The target is a bacterial protein annotated as DNA polymerase subunit beta, or possibly one domain of it.

Target sequence: MSRTFRDLSEEEIKKYREALVKREKERKKAVERRFHKAWDLVRKMSKILHEKYHAKEVIVFGSMIDLSCFNEWSDIDIAIVGIPDDLYFKAVAEILSMSEDFDIDIVDVESCSESLKKVIMEKGIRI

Its site is mostly helical, with a few loop residues, and mixes aromatic, aliphatic and charged side chains. The binder is an antibody Fv, numbered sequentially along each chain and not by an antibody scheme.

Starting design: VH: QVQLVQSGAEVKKPGSSVKVSCKASGGSFYFRSVSWVRQAPGQGLEWMGGITLFFDTTNYAQKFQGRVTITADESSAYMELSSLRSEDTAVYYCATSRNLRITTKFEYWGQGTLVTVSS VL: DIQMTQSPSTLSASVGDRVTITCRASQNGILDVAWYQQKPGKAPNLLIYKASNLHTGVPSRFSGSGSGTEFTLTISSLQPDDLATYYCQQSNNGNTFGQGTKVEVK

Modelled complex:
Amino acid sequence: MSRTFRDLSEEEIKKYREALVKREKERKKAVERRFHKAWDLVRKMSKILHEKYHAKEVIVFGSMIDLSCFNEWSDIDIAIVGIPDDLYFKAVAEILSMSEDFDIDIVDVESCSESLKKVIMEKGIRI
Amino acid sequence: QVQLVQSGAEVKKPGSSVKVSCKASGGSFYFRSVSWVRQAPGQGLEWMGGITLFFDTTNYAQKFQGRVTITADESSAYMELSSLRSEDTAVYYCATSRNLRITTKFEYWGQGTLVTVSS
Amino acid sequence: DIQMTQSPSTLSASVGDRVTITCRASQNGILDVAWYQQKPGKAPNLLIYKASNLHTGVPSRFSGSGSGTEFTLTISSLQPDDLATYYCQQSNNGNTFGQGTKVEVK
């Protein structure tokens, strides 16, 4: 037997540790690229919502605010204020069509729960 | 894990300005907010202001509005305090968060920079 | 400005004791409170955020609770290494720290 359990354990532990560090670095970089992509997309959405659909405010909230909470499965969470009622569903349909890579959660601030409204208004970022 | 290394201690005369630097290693400031917090000898912590580089926005505590300027790039943040008085003698910390809001928790702190203002 | 008032200012306890530090906000509706530990001559370290979430690497003997106006930091079994000054911070409107609580180990 060319390998002893002790020798393989020490070398295997070092190799395993090095592999874990490498995988975590790659995962963090991928998450950061996804975060950047999400924000690029949301800026495009915000422009459409303000200019075409007359939104008074577009507010990003949830995990997009805090990179430590953002991961490979994170949604785009946006809240909207002031789109005319007759344009709202058209606006939502257009925004939802803009991405295949993200689930998009769209909230009408004027009709959501008071607890959610408080979080959006206090913790969100207006764009 | 980001690490923050600040510039060295400074001794200043009243009426002058000081600029303290904070360098990030093991990460960047691009997706982070950066704040400056000071602590006078024997006193508590006092938030001065902060910046979010991604939005190029700053927010200053009202007490320091007009005397403090905070700037940053991806690797470094700076705090300049002008019209110094003896009451500005303190340890100045930079602190950062992965939250894009300036009003947030402070996850990582620099080692502090002592600024002494004396005639 | 939202003021954060800590109590007590100084606390002396024995190893193994349960220690509780209270922070009271001057306004209702506070959601984001963080707690920091600062050892002499060192920068603060984050312990707790959003009132009750333990920061990565912080020992499980630390916990936080509260909402609205009253928030607590609890050390379930005080250790010698816990000699420090503790600060609360609200981040709902601006960033405001409490005045600190110095914990001494008997």

Every structure and binding outcome here is computed, and none comes from an assay. Each variant is compared with the parent sequence, meaning the best design so far. Binder residues are marked heavy or light.

What does light D32->L, in CDR-L1, do to binding?

Prediction: The variant binds far more weakly. Light D32 forms a salt bridge with target K123, which leucine cannot make. The model finds no reliable placement for the variant, so the lost charge pair is a likely cause, not a demonstrated one.

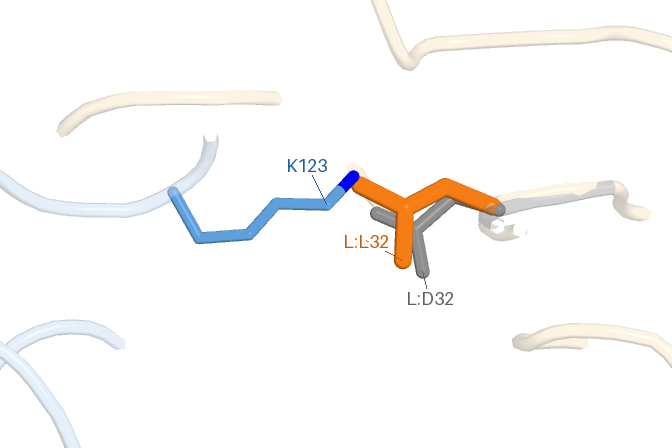
Light D32->L on the parent's pose beside target K123, with the old side chain gray, the new one orange and target residues blue. These views use one predicted model apiece and draw its polar contacts as dashes; only those that persist from model to model count as bonds in the text.

How does heavy L100->E, in CDR-H3, fare?

Prediction: Affinity is far lower. The leucine rests against target F35 and W39, while its backbone hydrogen-bonds to that of target I65. No dependable complex emerges with glutamate, probably because burying a charge against aromatic rings is costly.

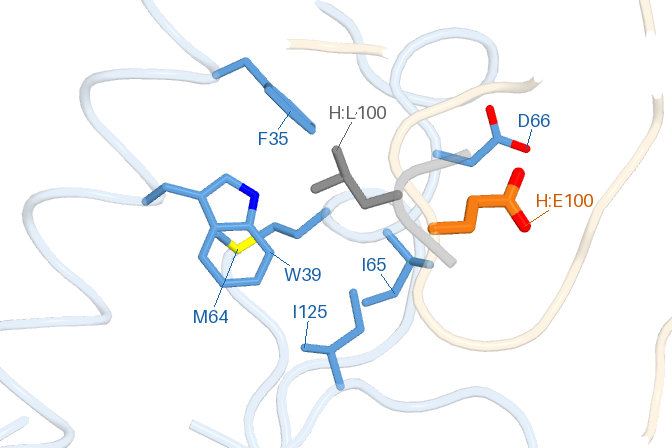
Heavy L100->E on the parent's pose, near target F35, W39 and I65.

What follows from heavy F54->D, in CDR-H2?

Prediction: The edit is very harmful. The phenylalanine lies against target W39 and R43. Aspartate could in principle pair with the arginine, but the variant has no trustworthy pose, suggesting that nonpolar surface matters more here than an opposite charge.

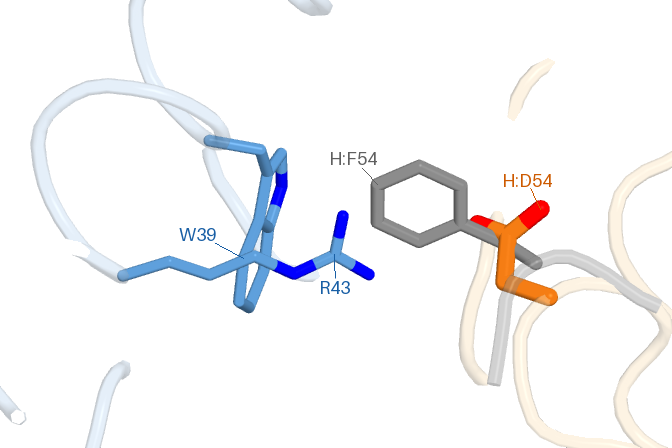
Heavy F54->D on the parent's pose, near target W39 and R43.

What is the effect of heavy R101->D, in CDR-H3?

Prediction: Binding is much worse, and the pose is uncertain. The arginine runs along target I65, K123 and I125 and hydrogen-bonds to the backbone of target E122. Aspartate removes a positive charge close to K123, but is presumably too short and polar to replace those contacts.

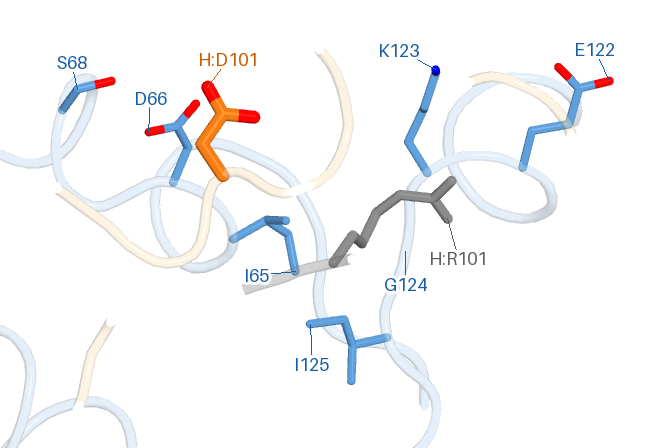
Heavy R101->D on the parent's pose, near target I65, E122, K123 and I125.

What happens with heavy L100->G?

Prediction: Affinity again falls steeply, with no well-defined complex. Glycine could still offer a backbone hydrogen bond to target I65, but has no side chain to cover target F35 and W39. Together with the glutamate result, this points to a need for hydrophobic bulk.

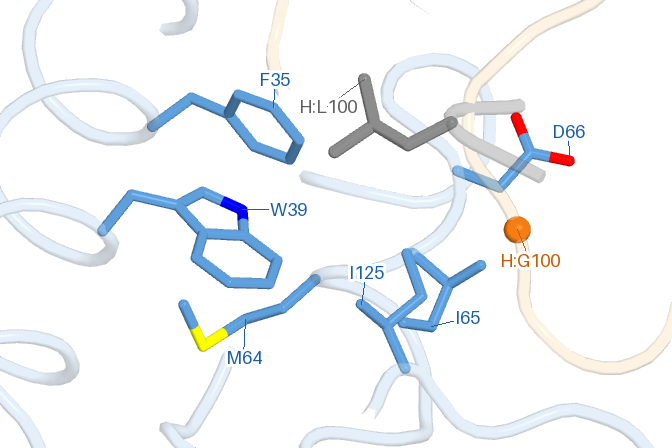
Heavy L100->G on the parent's pose, near target F35, W39 and I65.

How does heavy F55->Y, in CDR-H2, compare with the parent sequence?

Prediction: It binds far more weakly. The phenylalanine touches target W39 and I125. Tyrosine adds only a hydroxyl, which may be crowded or lack a polar partner there, though the variant cannot be placed well enough to tell.

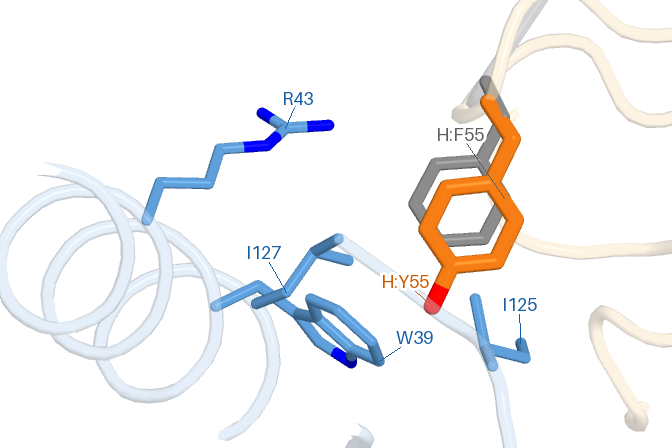
Heavy F55->Y on the parent's pose, near target W39, R43, I125 and I127.

What does heavy E107->T, in CDR-H3, do?

Prediction: It is very harmful, leaving the binding mode unresolved. The glutamate only grazes target S68, so its contacts do not explain the loss. It may help shape the loop.

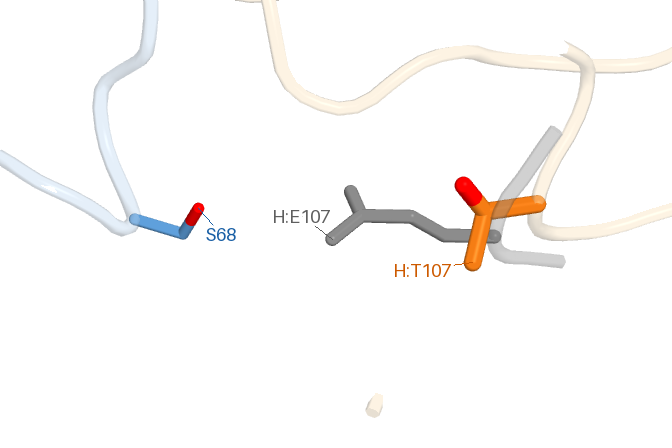
Heavy E107->T near target S68.

What comes of light L31->P, in CDR-L1?

Prediction: The edit is harmless, with affinity about the same. Neither leucine nor proline keeps a steady contact with the target here, which may explain the tolerance. The starting design remains the parent sequence.

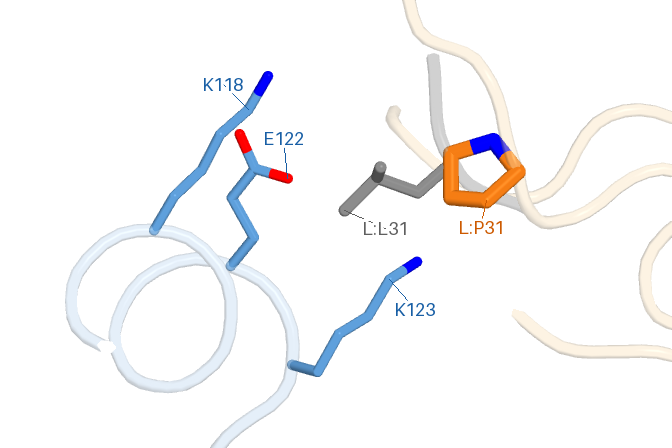
Light L31->P near target K118, E122 and K123.

How do heavy L100->F and light D32->I fare together?

Prediction: The pair binds much worse, without a reliable pose. Phenylalanine brings a larger, stiffer group to target F35 and W39, while isoleucine gives up the salt bridge to target K123. Losing light D32 is already very harmful in the leucine variant, so this says little about phenylalanine alone.

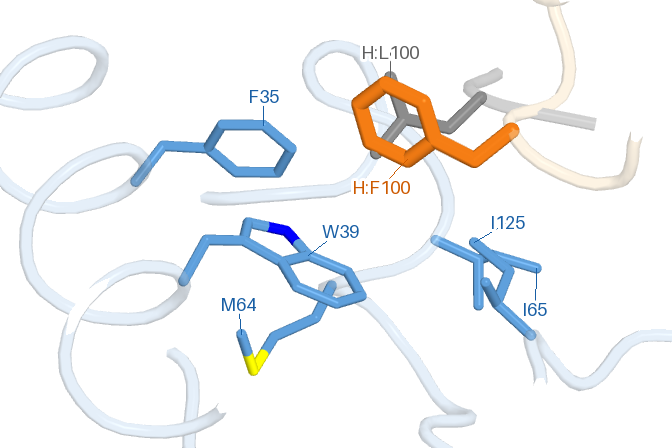
Heavy L100->F near target F35, W39, M64, I65 and I125.

What is the effect of light S91->E, in CDR-L3?

Prediction: Affinity is higher, and the edit is carried forward. Serine and glutamate both only brush target K123, while light L31 gains a contact with target V119. Extra negative charge near the lysine may help, but no new salt bridge appears, so the explanation is tentative.

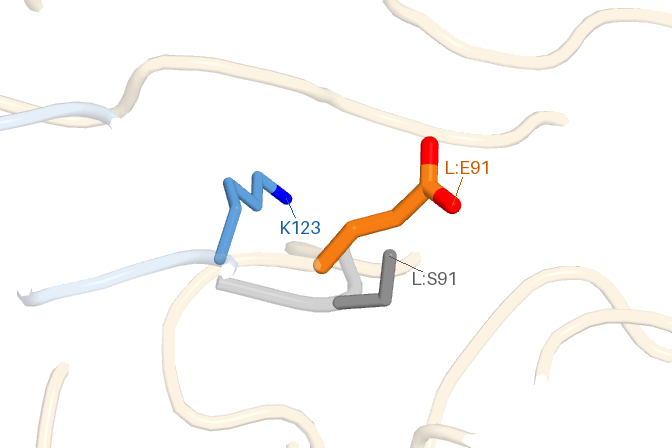
Light S91->E beside target K123.

What happens with heavy R98->V, in CDR-H3?

Prediction: The variant binds more weakly. The arginine contacts target L67 and S68 and shares a backbone hydrogen bond with L67. Valine keeps only the packing against L67, perhaps because its branched, nonpolar side chain fits this polar spot poorly. Heavy F55 gains a contact with target I127, and light L31 loses its contact with target V119.

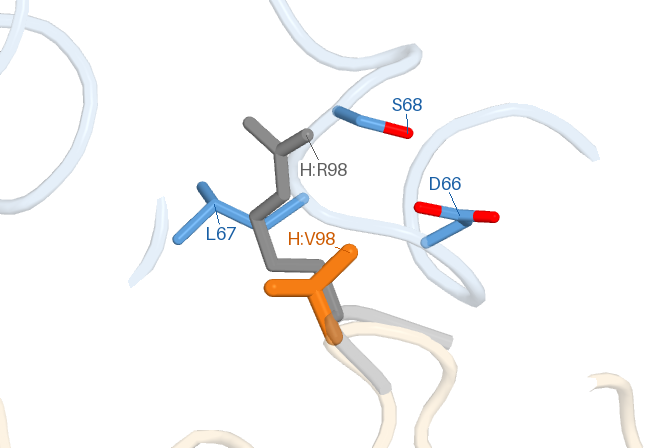
Heavy R98->V near target D66, L67 and S68.

And what happens with heavy R98->S?

Prediction: The variant binds far more tightly and becomes the parent sequence. Serine keeps the backbone bond to target L67 and adds hydrogen bonds to target D66 and S68, so a small hydroxyl seems well matched to this spot. The gain comes even though heavy K105 loses a hydrogen bond to S68, light L31 leaves target V119, and heavy E107 sits near the like-charged D66.

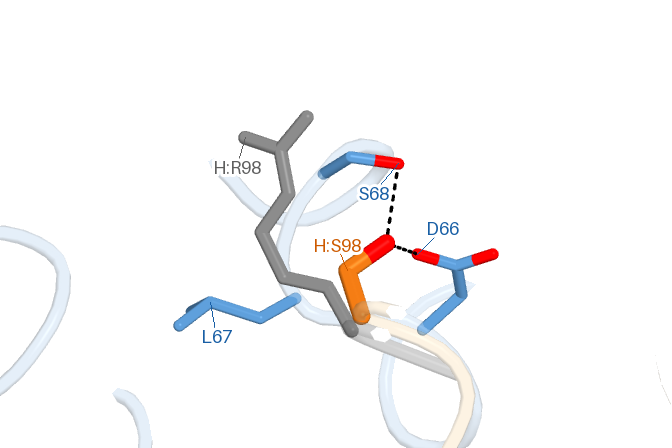
Heavy R98->S near target D66, L67 and S68.

What does heavy F54->M do?

Prediction: Affinity is essentially unchanged, and the parent sequence stays. Like phenylalanine, methionine lies against target W39 and R43 and keeps a backbone hydrogen bond to R43. Heavy K105 also regains its bond to target S68. Set beside the aspartate result, this suggests that the position needs a sizeable nonpolar group, though not necessarily a ring.

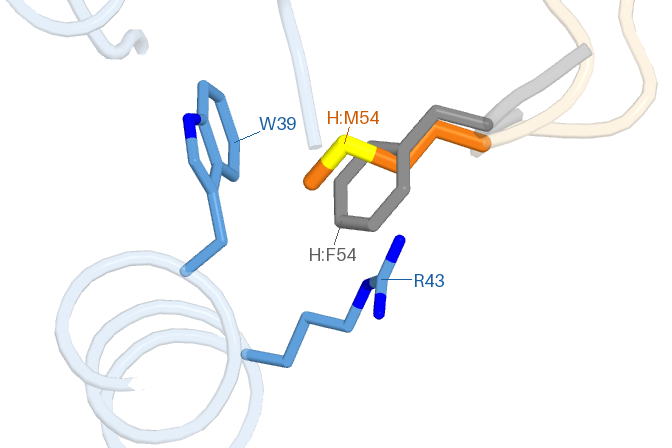
Heavy F54->M near target W39 and R43.

How does heavy R101->I fare?

Prediction: It binds worse. Isoleucine still touches target I65, K123 and I125, and heavy L100 now reaches I125 too. However, the hydrogen bond to the target E122 backbone disappears, as does the one from heavy N99 to target D66. Arginine seems to supply both a long nonpolar stem and a polar tip, and isoleucine replaces only the stem.

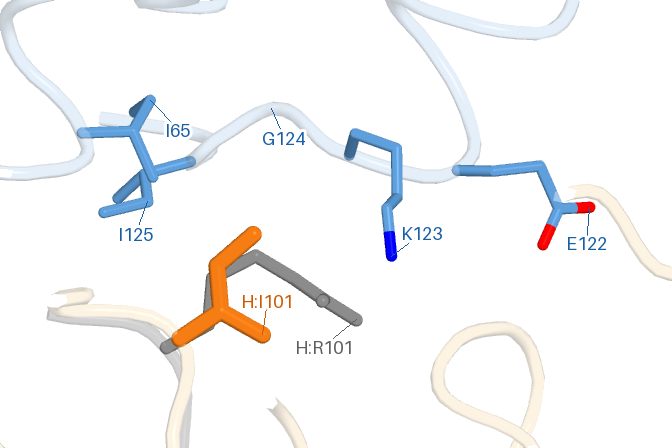
Heavy R101->I near target I65, E122, K123 and I125.

What follows from heavy F31->G, in CDR-H1?

Prediction: Affinity is far lower. The phenylalanine covers target F35, H36 and L67, whereas glycine hardly reaches F35, probably leaving a gap. Light N92 also loses a hydrogen bond to target E122. New contacts from heavy L100 to target I125 and from heavy K105 to target S68 do not make up the loss.

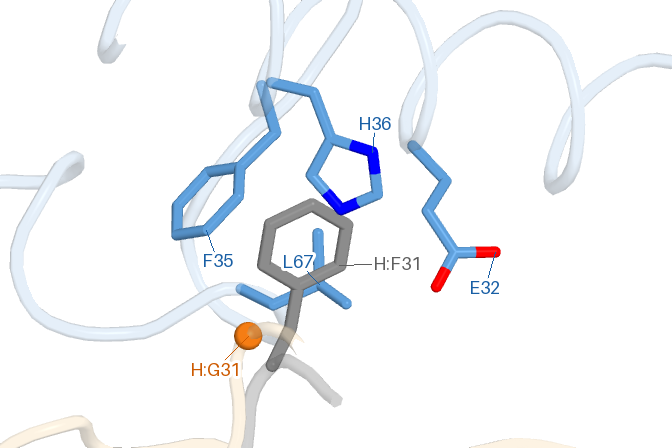
Heavy F31->G near target E32, F35, H36 and L67.

How do heavy S33->T, in CDR-H1, and heavy K105->Y, in CDR-H3, fare together?

Prediction: The pair is helpful, and both edits are carried forward. Heavy position 33 makes no lasting target contact with either residue. At heavy 105, a salt bridge to target D66 gives way to tyrosine hydrogen bonds with target D66 and S68. Light K50 now forms a salt bridge with D66, and heavy E107 is no longer close to that like charge. This rearrangement plausibly helps, but neither edit is tested alone, so neither can take the credit.

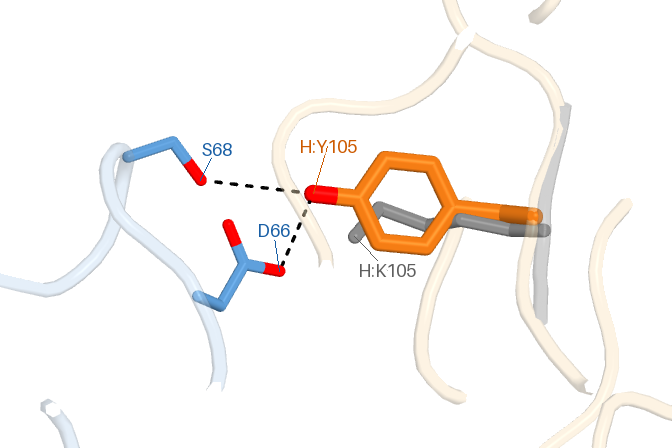
Heavy K105->Y near target D66 and S68.

What is the effect of heavy S98->D?

Prediction: The variant binds much more weakly. Aspartate keeps the backbone bond to target L67 and touches target S68, but loses serine's hydrogen bonds to D66 and S68. Its carboxylate is normally unable to donate a hydrogen bond and probably repels target D66.

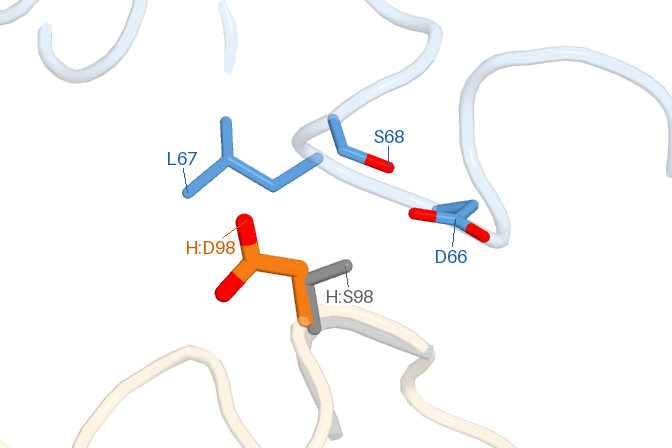
Heavy S98->D near target D66, L67 and S68.

The best design overall carries light S91->E and heavy S33->T, R98->S and K105->Y. It is predicted to bind far better than the starting design, and its interface is modelled with confidence.

Final design: VH: QVQLVQSGAEVKKPGSSVKVSCKASGGSFYFRTVSWVRQAPGQGLEWMGGITLFFDTTNYAQKFQGRVTITADESSAYMELSSLRSEDTAVYYCATSSNLRITTYFEYWGQGTLVTVSS VL: DIQMTQSPSTLSASVGDRVTITCRASQNGILDVAWYQQKPGKAPNLLIYKASNLHTGVPSRFSGSGSGTEFTLTISSLQPDDLATYYCQQENNGNTFGQGTKVEVK

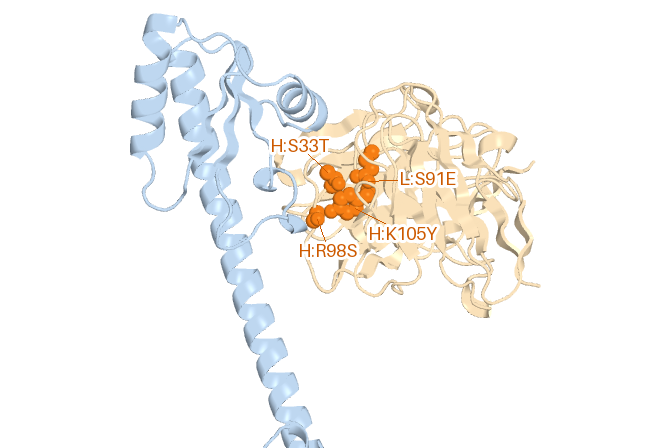
The final complex, with the target pale blue, the binder pale orange and side chains that differ from the start as orange spheres.

The predictions favor nonpolar cover for the target surface around F35, H36, W39 and I125. That means phenylalanine at heavy 31 and 55, leucine at heavy 100, and phenylalanine or methionine at heavy 54. They disfavor glycine at heavy 31 or 100, an acid at heavy 54 or 100, and even the added hydroxyl of tyrosine at heavy 55.

Around target D66, L67 and S68, they favor neutral hydrogen-bond donors. Serine at heavy 98 is the clearest case, ahead of arginine, valine and aspartate. It is joined by heavy N99 and by heavy Y105, which is tested only together with heavy T33, while light K50 supplies the opposite charge to D66. Heavy E107 is best kept, although its role is unexplained.

Near target E122 and K123, the predictions favor acids at light 32 and 91, and disfavor a hydrophobic replacement for light D32. At heavy 101 they favor arginine over isoleucine or aspartate, probably because it both lies along target I65 and I125 and reaches the E122 backbone.